# Tuning an antibody Fv against a TfoX N-terminal domain

The starting design is an antibody Fv modelled against a TfoX N-terminal domain-containing protein from Maricaulaceae. Every structure and effect on binding here is a computed estimate, presumably reasonable but not measured.

Target: MAYDPDLVDRMEAALVALGQRPERRRMFGGIALMIGGNMSFGTSRDELHVRVGPDQYVAALAKPGAREMDLTGRVMTGWVTVDGPSDLDDEALSAWAKMTTDFVTTLPVK

Starting design: VH: EVQLQQSGAELVKPGASVKLSCTASGFTITKGDMHWVKQRPEQGLEWIGRINPKDGKTKYDPKFQGKATITADTSSNSAYLQLSSLTSEDTAVYYCSRDDIVAPLEYWGQGTLVTVSA VL: DIQMTQSPSSLSASLGGKVTITCKASQDIFQLLAWYQHKPGKGPRLLIHYASYLQPGIPSRFSGSGSGRDYSFSISNLEPEDIATYYCLQYFADDTFGGGTKLEIK

Backbone model:
Amino acid sequence: MAYDPDLVDRMEAALVALGQRPERRRMFGGIALMIGGNMSFGTSRDELHVRVGPDQYVAALAKPGAREMDLTGRVMTGWVTVDGPSDLDDEALSAWAKMTTDFVTTLPVK
Amino acid sequence: EVQLQQSGAELVKPGASVKLSCTASGFTITKGDMHWVKQRPEQGLEWIGRINPKDGKTKYDPKFQGKATITADTSSNSAYLQLSSLTSEDTAVYYCSRDDIVAPLEYWGQGTLVTVSA
Amino acid sequence: DIQMTQSPSSLSASLGGKVTITCKASQDIFQLLAWYQHKPGKGPRLLIHYASYLQPGIPSRFSGSGSGRDYSFSISNLEPEDIATYYCLQYFADDTFGGGTKLEIK
Repeated sequence: MAYDPDLVDRMEAALVALGQRPERRRMFGGIALMIGGNMSFGTSRDELHVRVGPDQYVAALAKPGAREMDLTGRVMTGWVTVDGPSDLDDEALSAWAKMTTDFVTTLPVK
Repeated sequence: EVQLQQSGAELVKPGASVKLSCTASGFTITKGDMHWVKQRPEQGLEWIGRINPKDGKTKYDPKFQGKATITADTSSNSAYLQLSSLTSEDTAVYYCSRDDIVAPLEYWGQGTLVTVSA
Repeated sequence: DIQMTQSPSSLSASLGGKVTITCKASQDIFQLLAWYQHKPGKGPRLLIHYASYLQPGIPSRFSGSGSGRDYSFSISNLEPEDIATYYCLQYFADDTFGGGTKLEIK
């Protein structure tokens, strides 16, 4: 109901392939993967939520299937939502994993 | 080149209403949310609320529910703040502002002074 | 319903010196925090967004940092033009300004 477990496994594998040690956490009604205590990307229902940061934001919004994330009622700049993430091939999913890793690894470890 | 021009100062009596305007040039107001912010003399900035000019949906700080009404008119490229049932607590400078894609409240008007005096 | 606590409310410093202002949020705001400079007679000026990203044209002597609930803002090599009131703004859930910090240069 809340998320696709096979997608979470693919997301985790993509981060591990980038040298990260993600930790799963319940967030935004689904599962988020944390890097150093900071959310990177997560999934709920048929959506992927990707934290890309302000420098990558405009470019991320231009990618196929990406749109603004506004789960709080305020548009969350530096975050995008991707519809239908279970249909992404591994290359597309890995590209999102790289974008969020490039930003999140610049944040202070919590 | 992006500018927000606000209407002139207002001197109004307690109990009255006032409507302030904010007109954009160099962009259309449908490109981002428009905000209103209050500053009383010697006080800090207070967020009043915002409007999405495309669909007219608004959000207000609870302190301004029932006091403030925010509207937008895309044909005049303008946003408005109406303040009702004015009291001395409403004497302040009121600013309009617009979000940019990556930065909140990036563009600001010059402010409009509202003075509520008997 | 996020509360922002900004400290100090006022401070005085010497030209060429350094000051630091802090803001604490009542919950995690995920670096969705901005810093503004406000001078009398003008609209506020955005200095920093996303906790640490300088706006174009803002001198590098302005800086910001933080995560979770705790954020800071610093001005080094203070100049007379820095006399102003400074505000943080959280923009994770609606918008909330901190109480402001009035900076004087002695």

Heavy-chain residues carry H:, light-chain residues carry L:, and target residues have no prefix. Numbering is sequential along each chain.

The Fv sits against the target loop from T72 to G78. H:D99 and L:D95 form salt bridges with R74, while H:R50 hydrogen-bonds to the G73 backbone, close to R74's like charge. L:F92 and L:L32 lie against M76. On a neighbouring helix, H:I101 and H:V102 meet Y57, and L:Y50 and L:Y53 cover P54. L:Q31 hydrogen-bonds to R51, and L:D28 pairs with K110.

Each round is compared with the parent, the best design so far.

## Round 1: L:F30T, L:Y53L

What happens when two aromatics, in CDR-L1 and CDR-L2, become smaller residues?

Prediction: The swaps are expected to reduce affinity sharply. The Fv shifts to a different pose. L:F30 lay against M27 with its backbone bonded to R51, whereas threonine meets T72. L:Y53 covered P54 and D55, whereas leucine only grazes R45. The rings may help set the orientation. The parent stays.

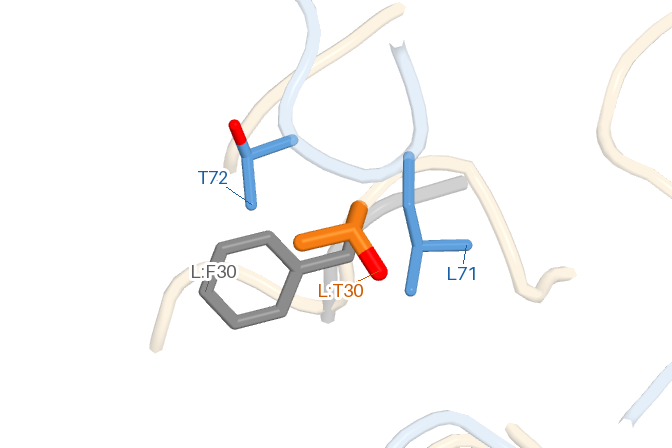
L:F30T near L71 and T72, with the old binder laid onto the new pose (old side chain gray, new one orange, target residues blue). Throughout, dashed lines are the polar contacts of just the one model drawn; the text goes by what most predictions agree on, which may be fewer bonds.

## Round 2: H:D99Y, L:L32M, L:Y91H, L:F92Q

How does the design respond to changes in both CDR3 loops and CDR-L1?

Prediction: A large drop in affinity is expected, and the parent is kept. No reliable pose emerges, so new contacts are unknown. Tyrosine cannot form H:D99's salt bridge with R74, and both partners of M76 change, with L:F92 becoming polar. L:Y91 had little contact to lose.

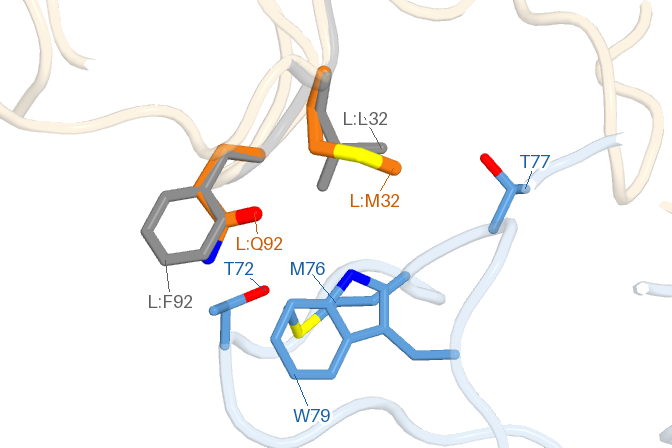
L:F92Q and L:L32M near T72, M76, T77 and W79, overlaid on the parent's pose.

## Round 3: L:Y53F, L:D95N

What do two conservative light-chain swaps do?

Prediction: They are expected to reduce affinity greatly. The model cannot place the Fv with confidence. Phenylalanine lacks the hydroxyl of L:Y53, which lay against P54 and D55. Asparagine keeps L:D95's shape without the charge that paired with R74, plausibly the greater loss. Neither is kept.

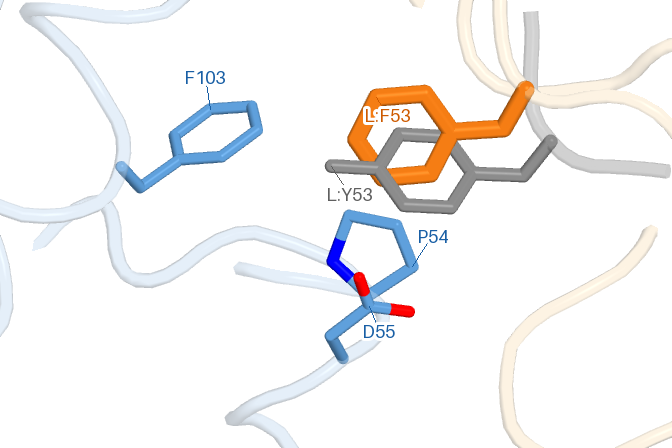
L:Y53F beside P54, D55 and F103.

## Round 4: H:R50Y, L:Q31M

What follows from more hydrophobic residues in CDR-H2 and CDR-L1?

Prediction: Affinity is expected to fall steeply, so the parent stands. The pose is uncertain. Replacing H:R50 removes a like charge near R74, but also the group that bonds to G73. Methionine is a poor substitute for L:Q31 as a hydrogen-bond partner of R51.

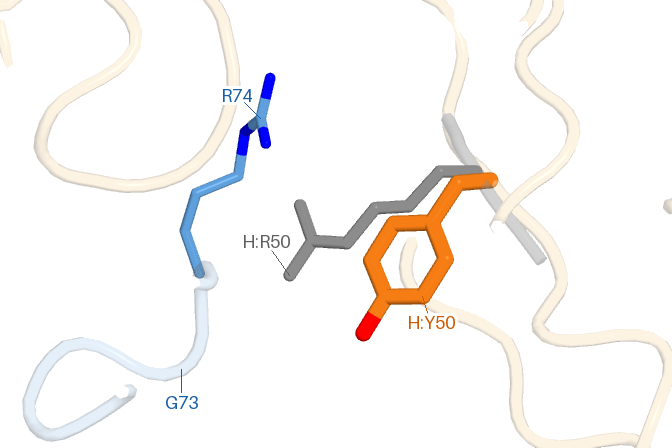
H:R50Y near G73 and R74, overlaid on the parent's pose.

## Round 5: H:D99T, L:Q31E

What if CDR-H3 gives up an acid and CDR-L1 gains one?

Prediction: This pair is expected to enhance affinity, and it becomes the parent. L:E31 replaces a hydrogen bond to R51 with salt bridges to both R51 and K110. H:T99 only brushes R74, and H:V102 shifts from Y57 to P54. An acid between two basic residues probably outweighs the lost R74 salt bridge, though neither swap is tested alone.

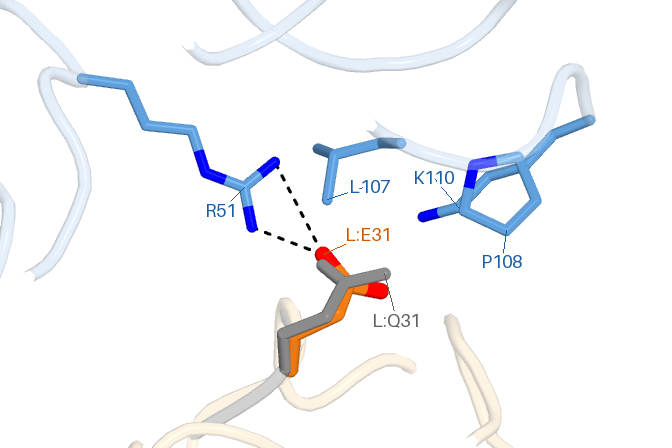
L:Q31E among R51, L107, P108 and K110.

## Round 6: L:E31D, L:Y91E

How does a shorter acid in CDR-L1 combine with a new one in CDR-L3?

Prediction: The combination is expected to reduce affinity substantially and is dropped. No dependable pose is found. Aspartate may be too short to span R51 and K110. Glutamate removes the ring of L:Y91, which in this parent rests against R74 and bonds to it through the backbone.

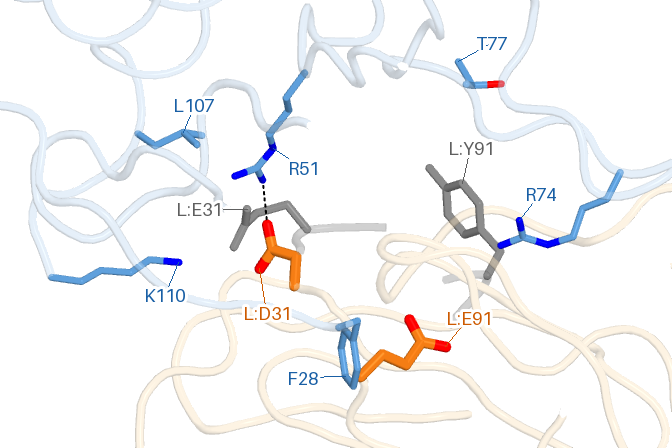
L:E31D and L:Y91E with R51, R74, T77 and K110.

## Round 7: H:V102I, H:P104S, L:L32F, L:D94V

What comes of three more hydrophobic side chains and one fewer proline?

Prediction: Much lower affinity is expected, and the parent remains. The placement is unresolved. Larger residues might crowd P54 and T77, where H:V102 and L:L32 sit. H:P104 has little contact, but serine could loosen CDR-H3. L:D94 bonded to R74 through its backbone, leaving valine's effect unclear.

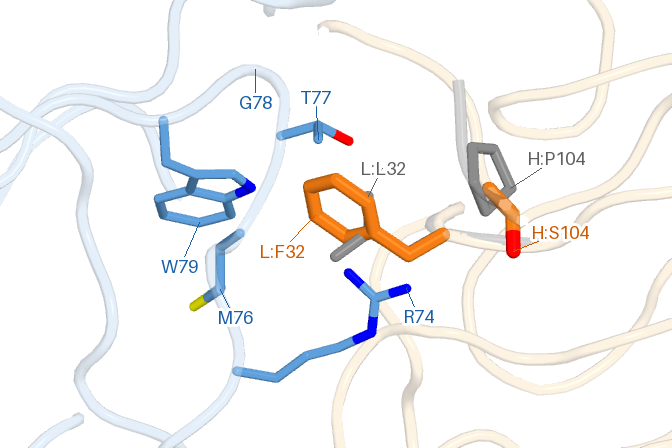
L:L32F and H:P104S near R74, M76, T77 and W79, overlaid on the parent's pose.

## Round 8: L:D94K, L:D95Y

What happens when two adjacent CDR-L3 acids are replaced?

Prediction: These swaps are expected to reduce affinity severely. The model settles on no clear pose. Tyrosine removes L:D95's salt bridge with R74, and lysine puts a positive charge where the L:D94 backbone met that arginine. Both plausibly make R74 harder to accommodate, and both are discarded.

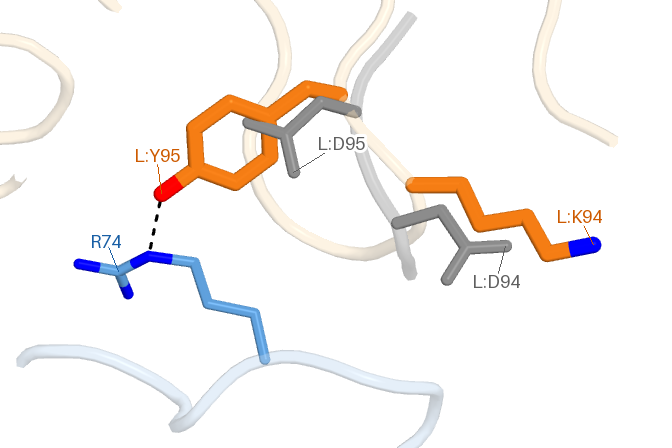
L:D94K and L:D95Y beside R74.

## Round 9: H:P104G, L:Y50P, L:Y53D, L:Y91Q

How does the Fv fare with three tyrosines and a proline exchanged?

Prediction: The expected loss of affinity is large, leaving the parent unchanged. No trustworthy pose results. The swaps remove both rings over P54, including L:Y50's contact with F103, and the ring against R74. L:D53 could also repel D55, while glycine may make CDR-H3 more flexible.

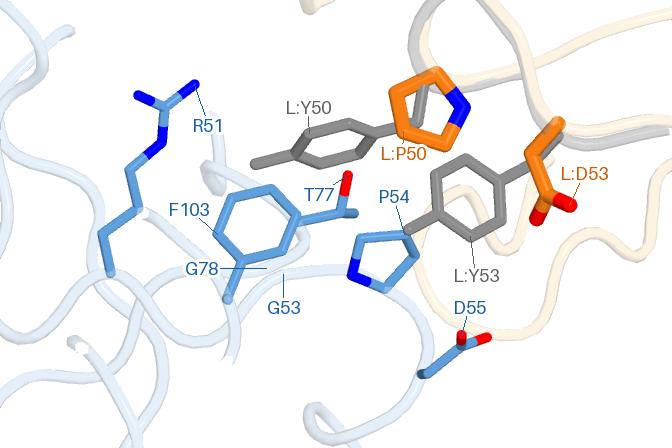
L:Y50P and L:Y53D near P54, D55 and F103, overlaid on the parent's pose.

## Round 10: L:E31D, L:D94P

What does aspartate in CDR-L1 do alongside proline in CDR-L3?

Prediction: Together they are expected to reduce affinity markedly. L:D31 keeps the salt bridge to R51 but loses K110, consistent with its shorter reach. Proline, which has no backbone NH, loses the bond to R74 and only skims T72. L:F30 also leaves F28. The parent is retained.

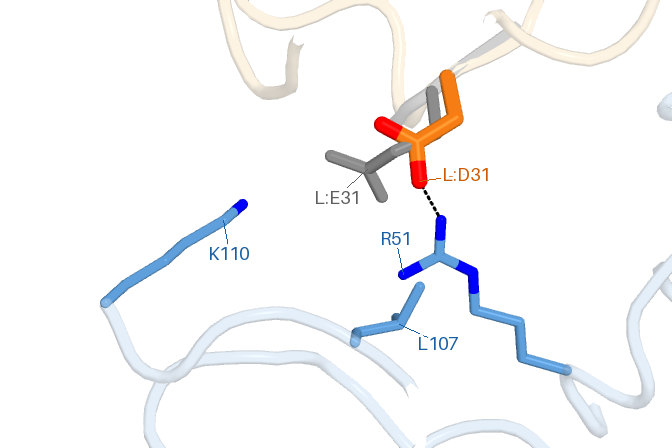
L:E31D with R51, L107 and K110.

## Round 11: H:V102I, L:L32I, L:Y53L, L:Y91R

What is the effect of three aliphatic replacements and an arginine?

Prediction: Affinity is expected to drop heavily, and nothing carries forward. The Fv has no well-defined placement. Arginine puts a like charge where L:Y91 lay against R74, a plausible cause. The other swaps reshape side chains that fitted against P54 and T77.

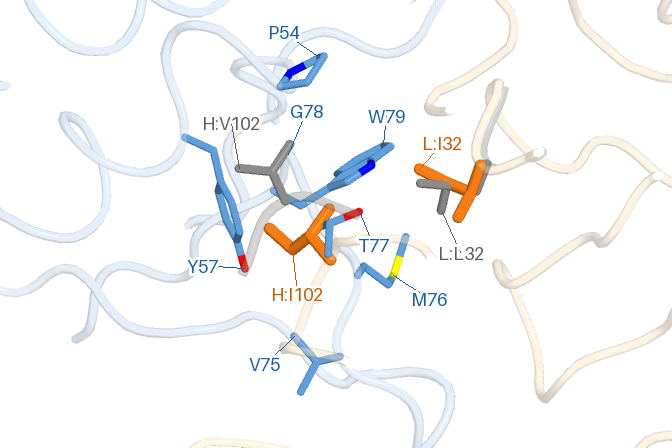
H:V102I and L:L32I near P54, Y57 and T77, overlaid on the parent's pose.

## Round 12: H:R50Q, H:P104F, L:Y50D, L:D95L

What if charges and rings are redistributed across four loops?

Prediction: This set is expected to reduce affinity considerably and is set aside. Its pose is unreliable. R74 loses its salt-bridge partner L:D95 and its neighbour H:R50, which also bonded to G73. Phenylalanine adds bulk nearby. Aspartate seems ill suited to the nonpolar P54 and F103 surface that L:Y50 covered.

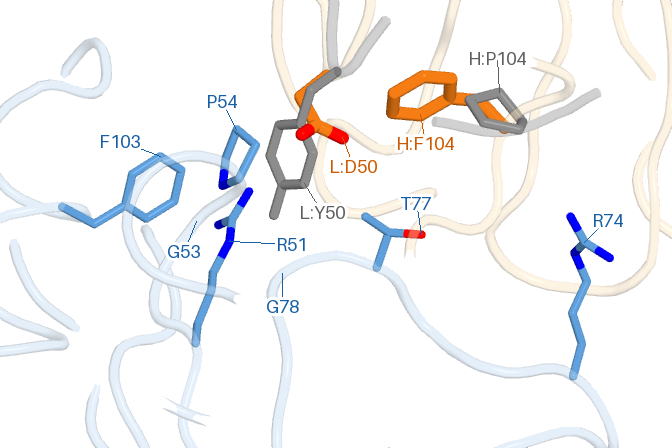
L:Y50D and H:P104F with P54, R74 and F103.

## Round 13: H:K31R, L:E31D

What do charge-preserving swaps in both CDR1 loops bring?

Prediction: A steep decline in affinity is expected, so the parent holds. No convincing pose appears. H:K31 had no stable target contact, which points suspicion at shortening L:E31, the partner of R51 and K110. All three variants with L:E31D fare poorly, although each carries another swap.

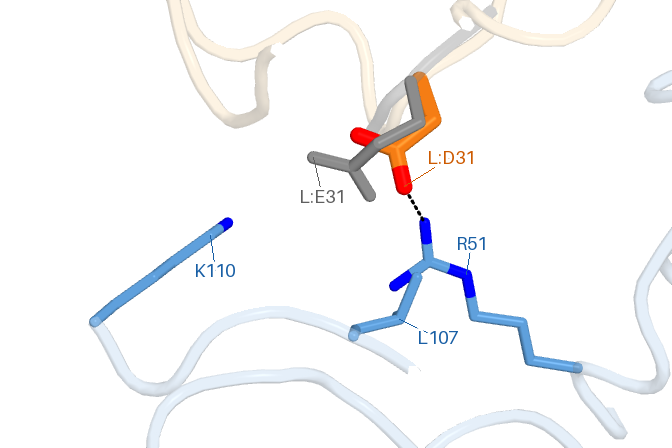
L:E31D near R51, L107 and K110.

## Round 14: H:T99D, L:F30L, L:A93P, L:D94S

What happens when aspartate returns to CDR-H3 alongside three light-chain swaps?

Prediction: The four are expected to enhance affinity and form the new parent. H:D99 regains its salt bridge with R74. L:P93 rests against T72 and bonds to it through the backbone, contacts that L:F92 gives up. L:L30 keeps the backbone bond to R51 but sheds the ring's contacts with M27, F28 and W79.

L:S94 loses its backbone bond to R74, and L:D95 takes over from L:Y91 in lying against that arginine. The restored salt bridge and a stiffer CDR-L3 may outweigh these losses, but the contributions cannot be separated.

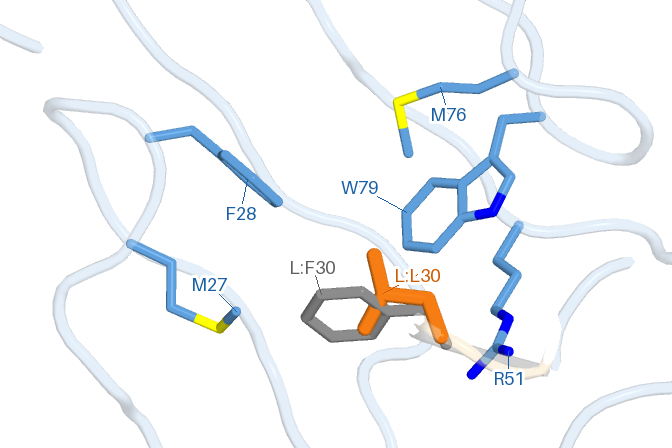
L:F30L with M27, F28, R51 and W79.

## Round 15: H:D33Y, H:P53R

What do a tyrosine in CDR-H1 and an arginine in CDR-H2 do?

Prediction: Enhanced affinity is expected, and both swaps join the parent. H:D33 had no lasting target contact. H:Y33 lies against R74 and V75 and hydrogen-bonds to the backbones of G73 and V75, suiting a loop that offers both nonpolar surface and backbone groups. Neither residue at H:53 makes steady contact, so tyrosine is the likelier contributor, though it is not tested alone.

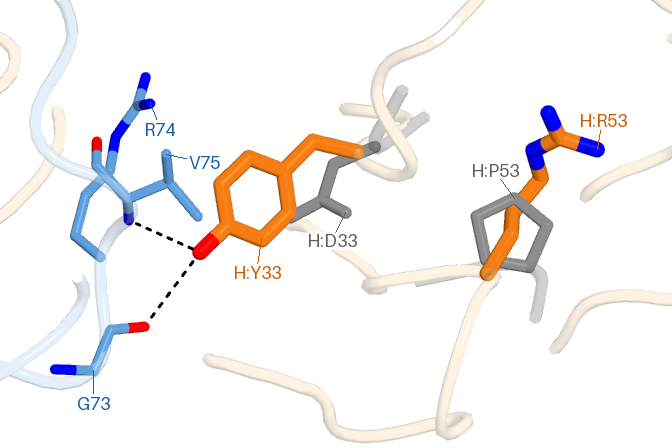
H:D33Y and H:P53R, shown with G73, R74 and V75.

## Round 16: H:Y33L, L:Y53F, L:Y91R, L:D95Y

What follows when three tyrosines are replaced and another is introduced?

Prediction: The variant is expected to reduce affinity drastically and is not kept. Its pose is undetermined. Leucine cannot make H:Y33's hydrogen bonds, and R74 loses L:D95 while gaining a positive neighbour. L:Y53F also removes a hydroxyl near D55.

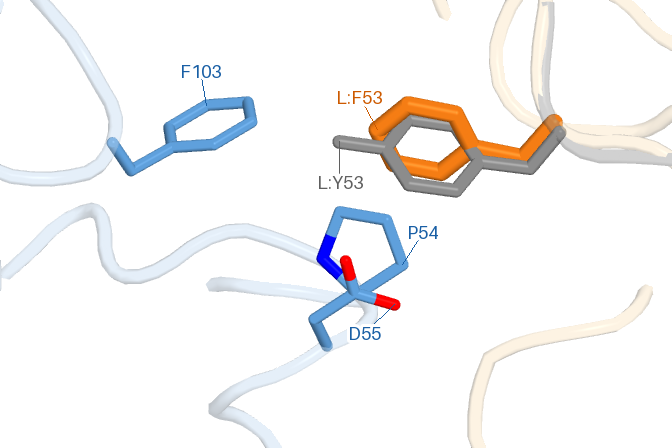
L:Y53F near P54, D55 and F103, overlaid on the parent's pose.

## Round 17: H:D99A, H:I101A, L:F92L, L:P93A

How do smaller side chains in both CDR3 loops perform?

Prediction: They are expected to reduce affinity by a wide margin. H:A99 loses the R74 salt bridge, and H:A101 barely reaches the helix where isoleucine covered Y57, V58 and L61. H:Y33 also loses both hydrogen bonds and its fit against R74.

L:L92 keeps M76 and adds T72, while L:93 stays marginal. H:V102 gains P54 and L:S94 a backbone bond to R74, apparently too little to compensate. The parent stays.

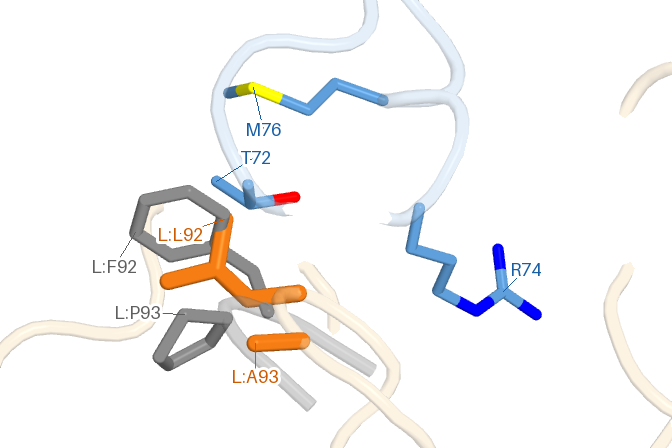
L:F92L and L:P93A with T72, R74 and M76.

## Round 18: H:V102M, L:Y91D

What does a methionine in CDR-H3 do with an aspartate in CDR-L3?

Prediction: Affinity is expected to be far lower, and the parent is kept. Yet H:M102 adds P54 to its Y57 contact, L:D91 forms a salt bridge with R74 that tyrosine only brushed, and L:Y53 gains a hydrogen bond to D55. The contacts do not explain this result.

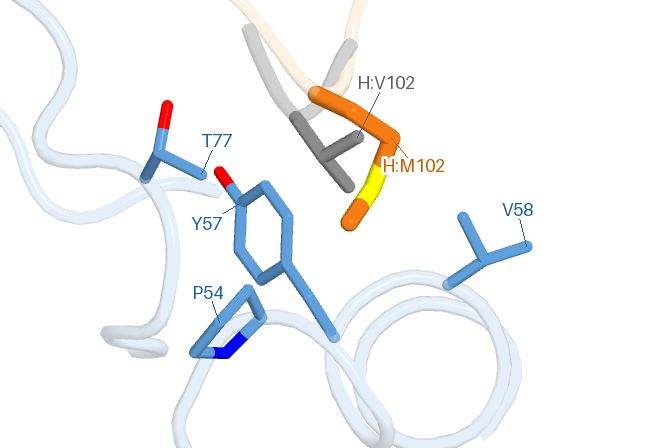
H:V102M with P54, Y57, V58 and T77.

## What this target wants

The best design comes from round 15 and is predicted to bind far more strongly than the start, with a confidently modelled interface. It carries H:D33Y, H:P53R, L:F30L, L:Q31E, L:A93P and L:D94S.

Final design: VH: EVQLQQSGAELVKPGASVKLSCTASGFTITKGYMHWVKQRPEQGLEWIGRINRKDGKTKYDPKFQGKATITADTSSNSAYLQLSSLTSEDTAVYYCSRDDIVAPLEYWGQGTLVTVSA VL: DIQMTQSPSSLSASLGGKVTITCKASQDILELLAWYQHKPGKGPRLLIHYASYLQPGIPSRFSGSGSGRDYSFSISNLEPEDIATYYCLQYFPSDTFGGGTKLEIK

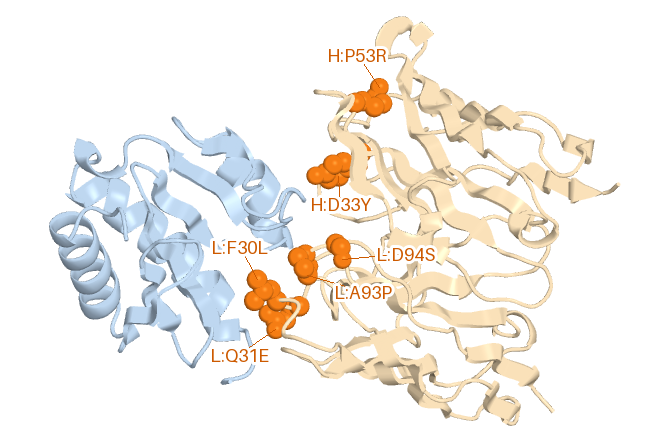
The final complex, with the target pale blue, the binder pale orange and side chains that differ from the start as orange spheres.

Around R74, the predictions favor acids at L:D95 and H:D99, although H:D99 can be given up when L:E31 is gained. They also favor H:Y33 and H:R50, which lie against R74 and bond to the loop's backbone. At R51 and K110, they favor glutamate at L:31, long enough to reach both, supported by L:D28 and the backbone of L:30.

Nonpolar surfaces appear to want L:Y50 and L:Y53 over P54, H:I101 and H:V102 along the Y57 helix, and hydrophobic residues at L:32 and L:92 against T77 and M76.

The predictions argue against neutralizing L:D95, shortening L:E31, adding positive charge at L:91 or L:94, and trimming the side chains that cover the helix. Every variant replacing L:Y91 also fares poorly, even with a new salt bridge. Since all swaps come in groups, these preferences remain inferences.